Substitutions in a minibinder against a dienelactone hydrolase family protein

A valine set among charged side chains marked the site on the target, a dienelactone hydrolase family protein from Exilibacterium tricleocarpae.

Target sequence: MRKRMSNPCTATIEARDGHQLQGYLAQPEGPAAAGLILLHEIFGITESMKKLAHEYASQGYRVIVPALFDRVAPNTVIPYEQPARGREIAEQCRLDHILMDIEAAARSVHDRPAAVIGFCWGGTYAYLAACDLDISGAVSYYGTRIHEHLHKKPKHPVQFHFGEQDALVPATVLQKIRNANPCQSFYLYHEAGHAFANAARNSFHAASAATAYNRTLDFLVRLFDKAASKPPTH

Starting 82-residue minibinder: HIRGDDRFIRMILKALRFLNEQLDRAKNPDEVKFILALSEFLRKLLLRIRRNRARGRDRRDDIRREFRILRKILREIRRAIR

In silico complex, binder last:
């Protein structure tokens, strides 16, 4: 009979103001290449977010999904059929609190570089994390309110993914984001709408999601490669 | 040392960059699927190199053989995309 040690997928994160929030932790097989902070949609840490955390862990990353709703509504996960309820909670979340919680989640990968990947509501905070936090870079999937924050400039690389048919982020908004971020990676998916990367939703578009996932992984490999991050010697 | 795993990692990263550039130009679904599959193969190779370093194993000959096979496949893809 083999004895096995159980590894919890739940972690407690403490923000610098003393707030404690939950996180979903997915560990890679073997040593972690880097840390990833995944920022959920307006639905909280859904089963879809947990599956995605494990997918990135299978690529060699230590992954944490902070429960960004915990300051307002602890232990809350919203069904996809109830988006108004999720929006109501999200509207009560303060920007400064969310950034503080992301910063705390990033510190949980101590001694390792980290990147932030966010979806929808979380996609906006991935952009803001690249502006305000000391992270290696960010990936933003269909961030819904990025255009409200374009006075902030990213200090770290950002990769953007948007569906061309996304009614929540129309073409005029996309153009503002692109114009304010001319040196960042910007991908537009002609056949995709909002939440095209979420396999649990009717909006899922498999080809666009697969392409975006590959581009995300390539971006992460470049961010975290030891040989690529070495300064040139003269 | 120039011949270590760092050289192989740099070669893999160059190949991944090339595949991502081809993905930006690909216009048919079969090209996209092929590029995605090769990119995943290269990332798994990177993981294996990093795991072998952490375990103190030197598998450089196996990795070089697999990379030679991959370079042949990449040349075939470049020809097929044209």
């Amino acid at each position: 009979m083999r004895k096995r040690m159980s590894n919890p997928c739940t972690a407690t994160i403490e923000a610098r103001d003393g707030h404690q929030l939950q996180g979903y932790l997915a560990q890679p097989e073997g040593p972690a290449a880097a840390g990833l902070i995944l920022l959920h949609e307006i639905f909280g840490i859904t089963e879809s977010m947990k599956k995605l955390a494990h997918e990135y862990a299978s690529q060699g990353y230590r992954v944490i999904v902070p429960a960004l709703f915990d300051r307002v509504a602890p232990n809350t996960v919203i069904p996809y059929e109830q988006p108004a309820r999720g929006r109501e909670i999200a509207e009560q979340c303060r920007l400064d609190h969310i950034l503080m919680d992301i910063e705390a989640a990033a510190r949980s990968v101590h001694d390792r570089p980290a990147a932030v990947i966010g979806f929808c509501w979380g996609g906006t905070y991935a952009y803001l994390a690249a502006c305000d936090l000391d992270i290696s870079g960010a990936v933003s999937y269909y961030g819904t309110r990025i255009h409200e924050h374009l006075h902030k400039k990213p200090k770290h690389p950002v990769q953007f993914h948007f569906g061309e048919q996304d009614a929540l982020v129309p073409a005029t908004v996309l153009q503002k984001i692109r114009n304010a971020n001319p040196c960042q990676s910007f991908y537009l998916y002609h056949e995709a709408g909002h939440a095209f990367a979420n396999a649990a939703r009717n909006s899922f578009h498999a080809a666009s999601a697969a392409t975006a996932y590959n581009r995300t992984l390539d971006f992460l490999v470049r961010l975290f490669d030891k040989a690529a991050s070495k300064p040139p010697t003269h | 040392h120039i011949r270590g795993d760092d050289r192989f990692i740099r070669m893999i990263l160059k190949a991944l960059r090339f595949l991502n550039e081809q993905l930006d130009r690909a216009k048919n679904p079969d090209e996209v699927k092929f590029i995605l599959a090769l990119s995943e193969f290269l990332r798994k190779l990177l993981l294996r190199i990093r795991r072998n370093r952490a375990r103190g194993r030197d598998r450089r000959d196996d990795i070089r053989r697999e990379f030679r096979i991959l370079r042949k496949i990449l040349r075939e893809i470049r020809r097929a995309i044209r």

All structures and binding effects here were predictions, presumably reasonable guesses, and none was measured.

That valine, target Val221, initially met Leu13 from the binder's first helix and Arg43 and Leu46 from its second. Each candidate was made from the best design so far, called the reference, and compared with it. All substitutions were in the binder.

1. The substitution p.Arg43Asn shortened an arginine that hydrogen-bonded to target Asn214 and lay against target Leu217 and Val221. Predicted affinity went sharply down. No reliable binding arrangement emerged, perhaps because asparagine lacked the reach to span those residues.

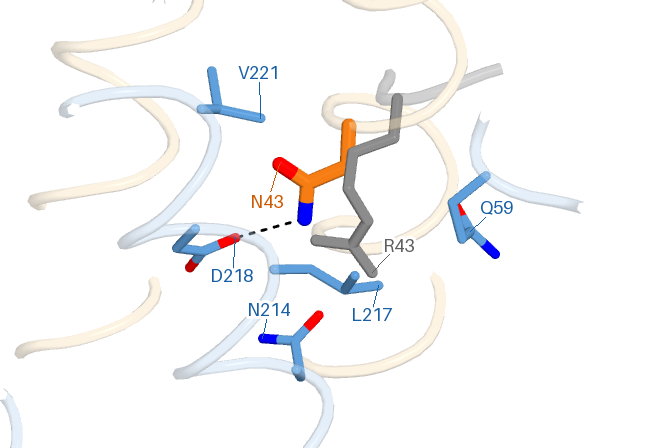
The p.Arg43Asn site, with the old side chain in gray, the new in orange, and target residues including Asn214, Leu217 and Val221 in blue. Only one of the repeated predictions is pictured each time, with dashes for its possible hydrogen bonds; the discussion ignores those that don't recur across predictions.

2. In the first helix, p.Leu16Arg/p.Asp24Met replaced a leucine that grazed target Asp218 and Val221 and an aspartate salt-bridged to target Arg215. This candidate was predicted to bind worse. The binder shifted, with Arg16 pairing with target Asp218 and Met24 meeting target Tyr189 and Thr211. These gains may not have repaid the loss of the original salt bridge and of binder Leu36's packing.

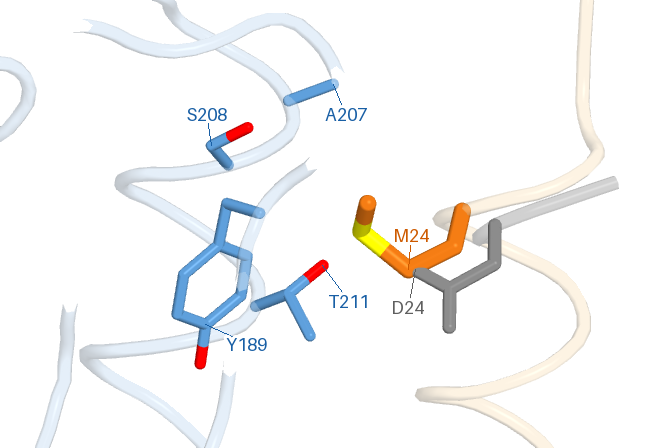
The p.Asp24Met site near target Tyr189 and Thr211, with the old binder superposed on the new pose.

3. With p.Arg43Gln, a glutamine replaced the arginine spanning target Asn214, Leu217 and Val221. On this prediction, binding would be much weaker. The binder could not be placed confidently, suggesting that an amide one carbon longer than asparagine still could not supply arginine's reach or charge.

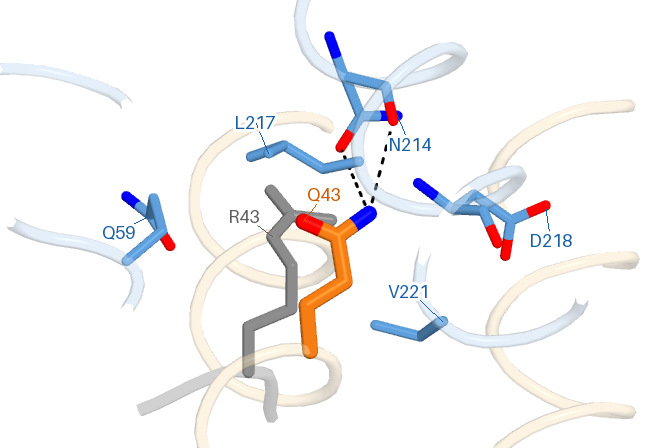
The p.Arg43Gln site beside target Asn214, Leu217 and Val221.

4. In the second helix, p.Arg51His exchanged an arginine that held target Glu29 through a salt bridge and a hydrogen bond to its backbone. Computed affinity improved, and this candidate became the reference. His51 rested against target Pro31, while binder Asn20 gained hydrogen bonds to target Tyr187 and Arg215, and binder Leu16 packed against target Asp218. A flat ring often suits a proline surface, although the distant gains may have mattered as much.

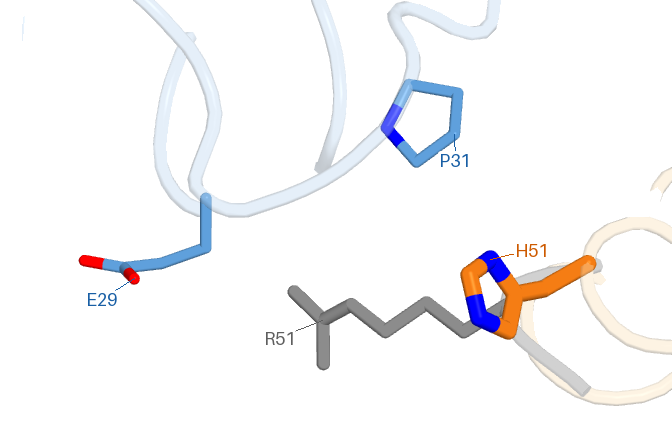
The p.Arg51His site with target Glu29 and Pro31.

5. The substitution p.Ile9Val trimmed a first-helix residue that only brushed target Asp225. Predicted affinity stayed about level, and the reference was kept. Valine made the same marginal contact, so the missing methyl group probably had contributed little.

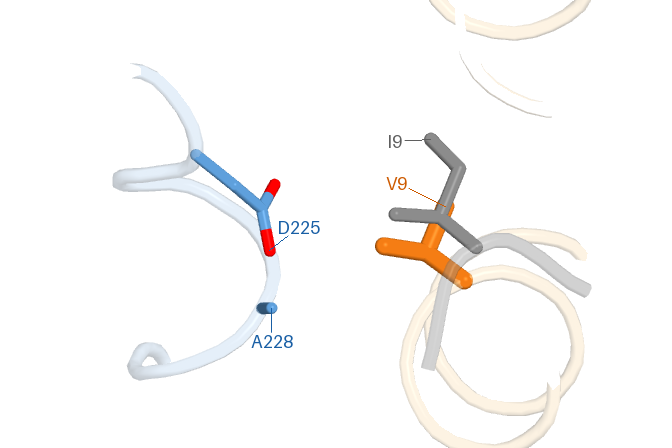
The p.Ile9Val site near target Asp225 and Ala228.

6. The pair p.Asp24Glu/p.Leu36Gln altered the salt-bridge partner of target Arg215 and a second-helix leucine lying on target Ala210 and Asn214. The modelled interface bound far worse. No dependable pose was found. A polar amide may have suited the leucine's patch poorly, but the longer acid could also have been responsible.

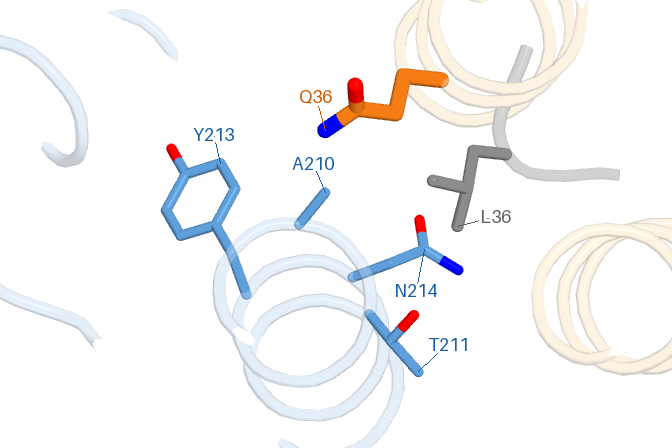
The p.Leu36Gln site with target Ala210, Thr211 and Asn214.

7. In p.Arg43Asn/p.Leu47Gln, the outgoing leucine just reached target Ala33 and Gln59. The arginine contacted target Asn214, Leu217 and Val221 and, in this reference, also formed a salt bridge with target Asp218. Binding was expected to be much weaker. The binder's placement was uncertain, as in candidate 1, so losing Arg43 was probably explanation enough.

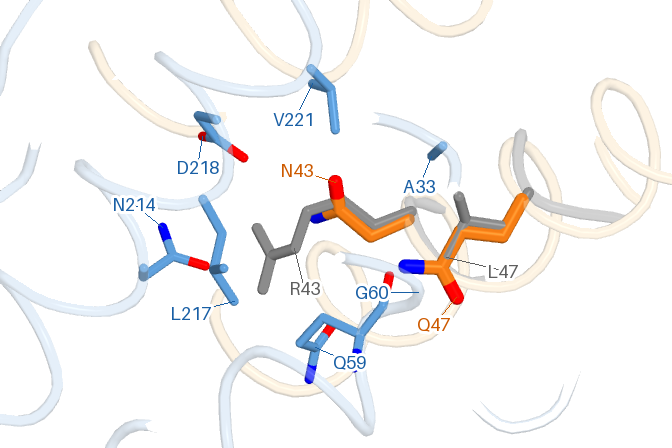
The p.Arg43Asn/p.Leu47Gln variant superposed on the earlier pose, near target Gln59, Asn214, Asp218 and Val221.

8. With p.Leu36Phe, an aromatic ring replaced the leucine on target Ala210 and Asn214. In silico, affinity improved, making this the reference, with His51 retained. Phe36 kept both contacts and added target Thr211, while binder Leu47 reached target Val221. The broader nonpolar side chain probably covered this stretch of helix more fully.

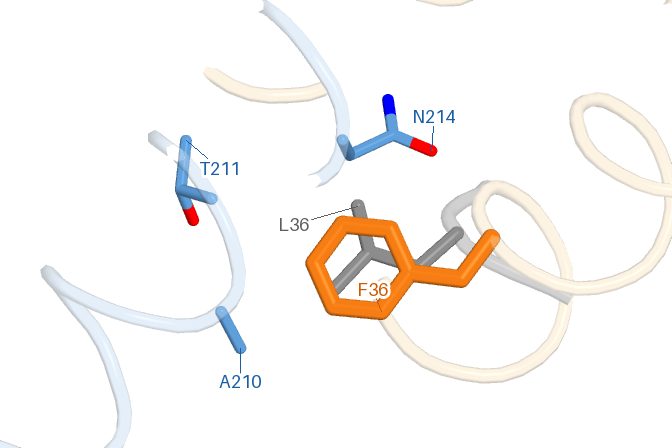
The p.Leu36Phe site with target Ala210, Thr211 and Asn214.

9. The substitution p.Arg59Thr changed a binder loop residue with no consistent target contact. Predicted affinity was essentially flat, and the change was not kept. Threonine likewise found no partner, which likely explained the indifference, although binder Leu47 lost its contact with target Val221.

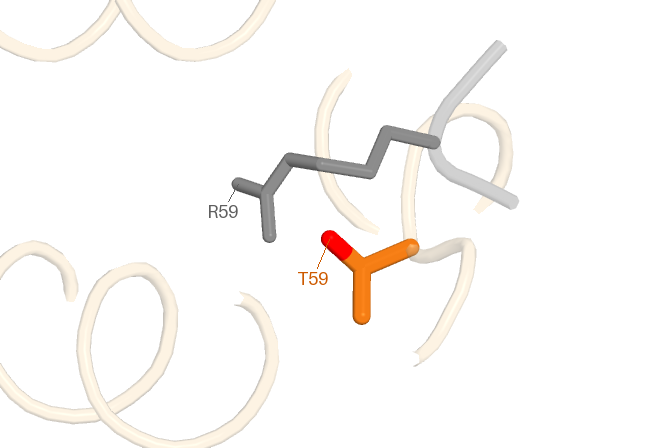
The p.Arg59Thr site, with no target residue near enough to draw.

10. In the first helix, p.Leu13Phe/p.Asn20Glu replaced a leucine that met target Arg222 through packing and a backbone hydrogen bond, and the asparagine bonded to target Tyr187 and Arg215. The candidate was predicted to bind much as before, so the reference stood. Phe13 lay across target Val221, Arg222 and Asp225. Glu20 traded the hydrogen bonds for a salt bridge with target Arg222 but sat near the like-charged target Asp218. Gains and losses may have cancelled.

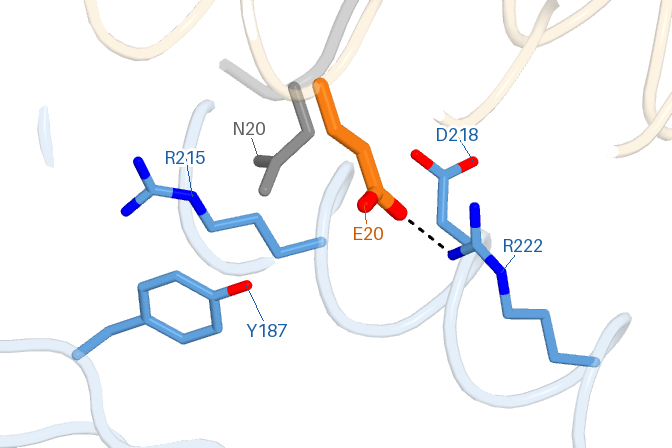
The p.Asn20Glu site among target Tyr187, Arg215, Asp218 and Arg222.

11. The pair p.Phe36Ser/p.Leu46Arg exchanged the ring covering target Ala210, Thr211 and Asn214 and a leucine on target Val221. On this prediction, binding would be about the same, and neither change was adopted. Ser36 hydrogen-bonded to target Asn214, while Arg46 only skimmed target Val221. The binder shifted, bringing its Asn20 to target Asp218 and its Leu23 to target Thr211, which possibly offset the lost packing.

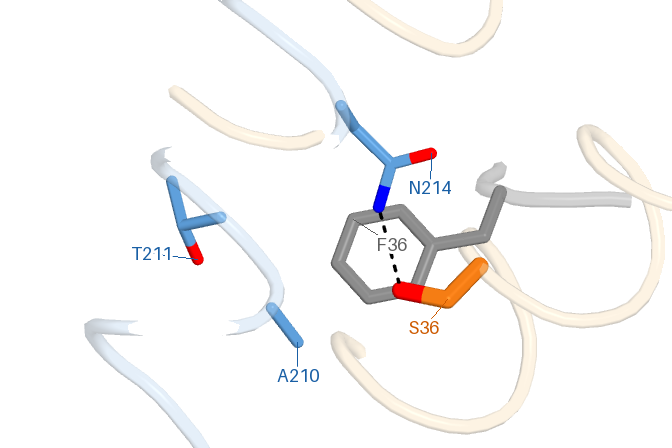
The p.Phe36Ser site near target Ala210, Thr211 and Asn214.

12. With p.Arg17Ile, the first helix lost a positive charge that had sat near target Arg222. Computed affinity was on par with the reference, which remained in place. Ile17 hardly reached that arginine, and binder Arg50 exchanged its salt bridge to target Asp225 for contacts with target Phe224. Any relief from repulsion was apparently small or offset elsewhere.

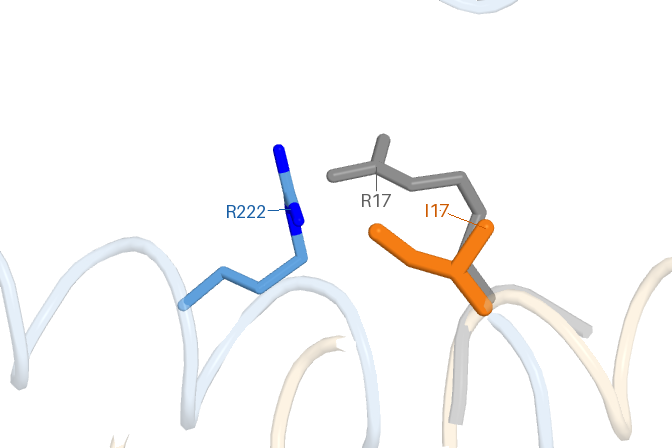
The p.Arg17Ile site beside target Arg222.

13. Made alone, p.Phe36Ser removed the ring from target Ala210, Thr211 and Asn214. Predicted affinity went steeply down. No trustworthy pose remained, suggesting that serine could not replace the nonpolar surface and that its tolerance in candidate 11 had depended on Arg46, perhaps through the shifted pose.

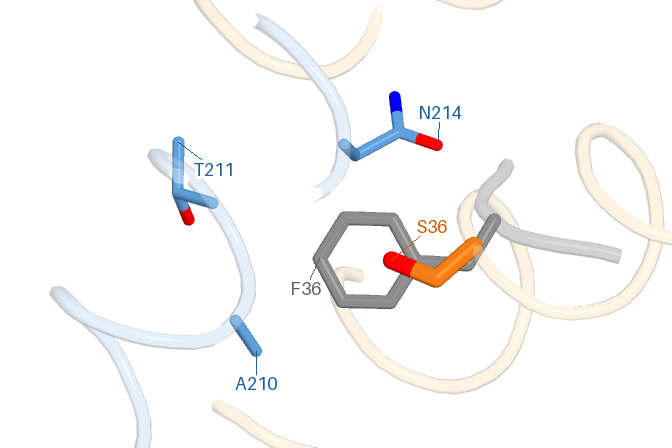
The single substitution p.Phe36Ser with target Ala210, Thr211 and Asn214.

14. The substitution p.Phe36Asn put an amide in place of the same ring on target Ala210, Thr211 and Asn214. The modelled interface bound far worse. The binder had no well-defined placement; asparagine, though larger than serine, was presumably still too small and polar for this patch.

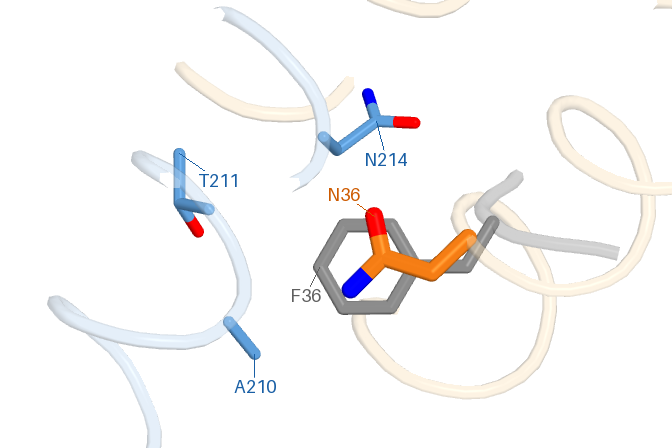
The p.Phe36Asn site with target Ala210, Thr211 and Asn214.

15. With p.Phe36Thr, a branched side chain bearing a methyl and a hydroxyl replaced the ring over target Ala210, Thr211 and Asn214. Binding was expected to be much weaker. Of those three, Thr36 held only Asn214, and binder Asn20 lost its hydrogen bond to target Tyr187. Reduced coverage probably loosened the interface despite some new contacts elsewhere.

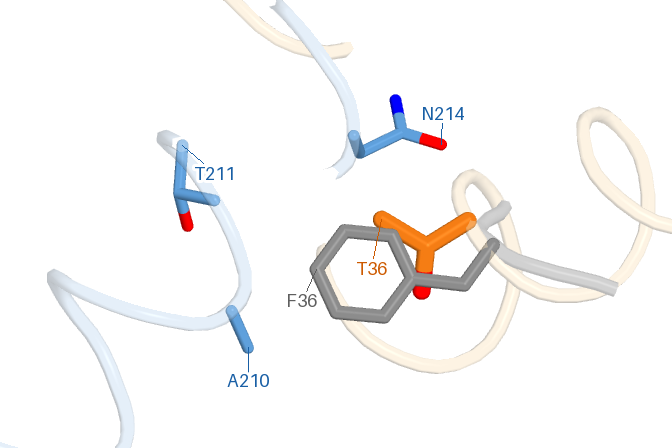
The p.Phe36Thr site with target Ala210, Thr211 and Asn214.

16. The pair p.Asn20Tyr/p.Glu40Trp replaced the asparagine bonded to target Tyr187 and Arg215 and a second-helix glutamate that grazed target Gln59. In silico, affinity declined greatly relative to the reference. No convincing pose emerged. Lost hydrogen bonds or crowding by either aromatic group could have been the cause.

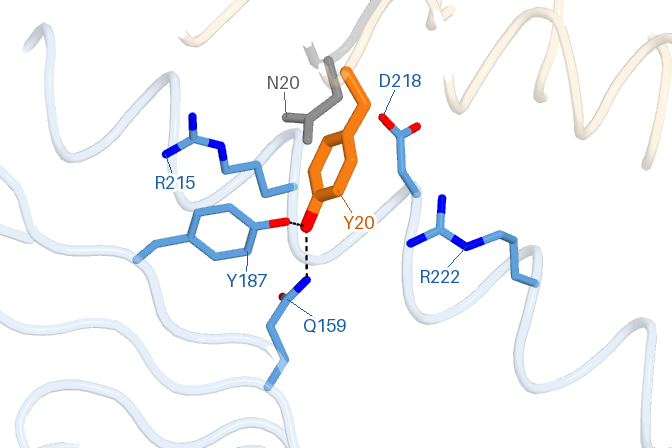
The p.Asn20Tyr site near target Tyr187, Arg215 and Asp218.

17. In the first helix, p.Phe8Val/p.Leu13Phe changed a phenylalanine without lasting target contact and the leucine against target Arg222. Predicted affinity went up, and this candidate became the reference. Phe13 spread across target Val221, Arg222 and Asp225, and binder Arg17 no longer sat close to target Arg222. Broader packing with binder Asn20 intact, unlike in candidate 10, was a plausible reason, but neither substitution was tested alone.

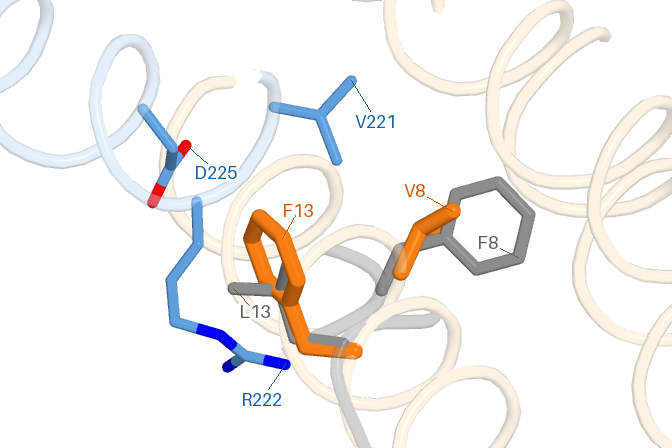
The p.Phe8Val/p.Leu13Phe substitutions with target Val221, Arg222 and Asp225.

Candidate 17 was the best overall, carrying p.Phe8Val/p.Leu13Phe/p.Leu36Phe/p.Arg51His. Its interface was confidently modelled, and it was predicted to bind far better than the starting design.

Final sequence: HIRGDDRVIRMIFKALRFLNEQLDRAKNPDEVKFIFALSEFLRKLLLRIRHNRARGRDRRDDIRREFRILRKILREIRRAIR

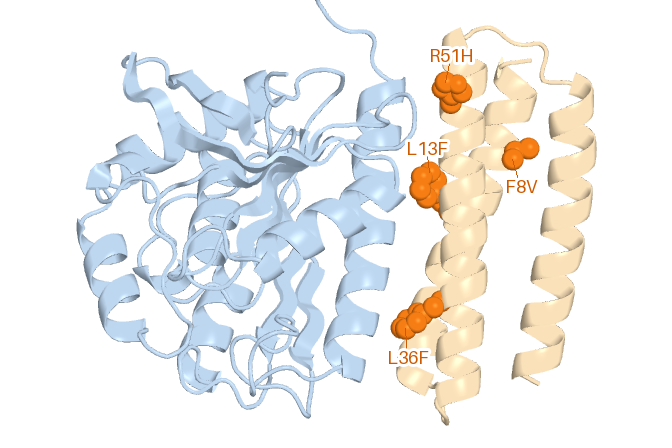
The whole final complex, with the target in pale blue, the binder in pale orange and side chains that differ from the start as orange spheres.

The predictions favored a binder with a long, positive arginine at position 43, spanning target Asn214, Leu217, Asp218 and Val221, and a large nonpolar residue at 36, preferably phenylalanine, over target Ala210, Thr211 and Asn214. They also favored histidine at 51 against target Pro31 and, in company with binder Val8, phenylalanine at 13 over target Val221, Arg222 and Asp225.

Supporting contacts, none tested by a single substitution, joined binder Asn20 to target Tyr187 and Arg215, binder Asp24 to target Arg215, binder Leu16 to target Asp218, binder Leu46 to target Val221, and binder Arg50 to target Asp225. Single changes at binder positions 9, 17 and 59 made little predicted difference. The predictions argued against shorter amides at 43, small polar residues at 36 without a compensating change, and bulky aromatics introduced together at 20 and 40.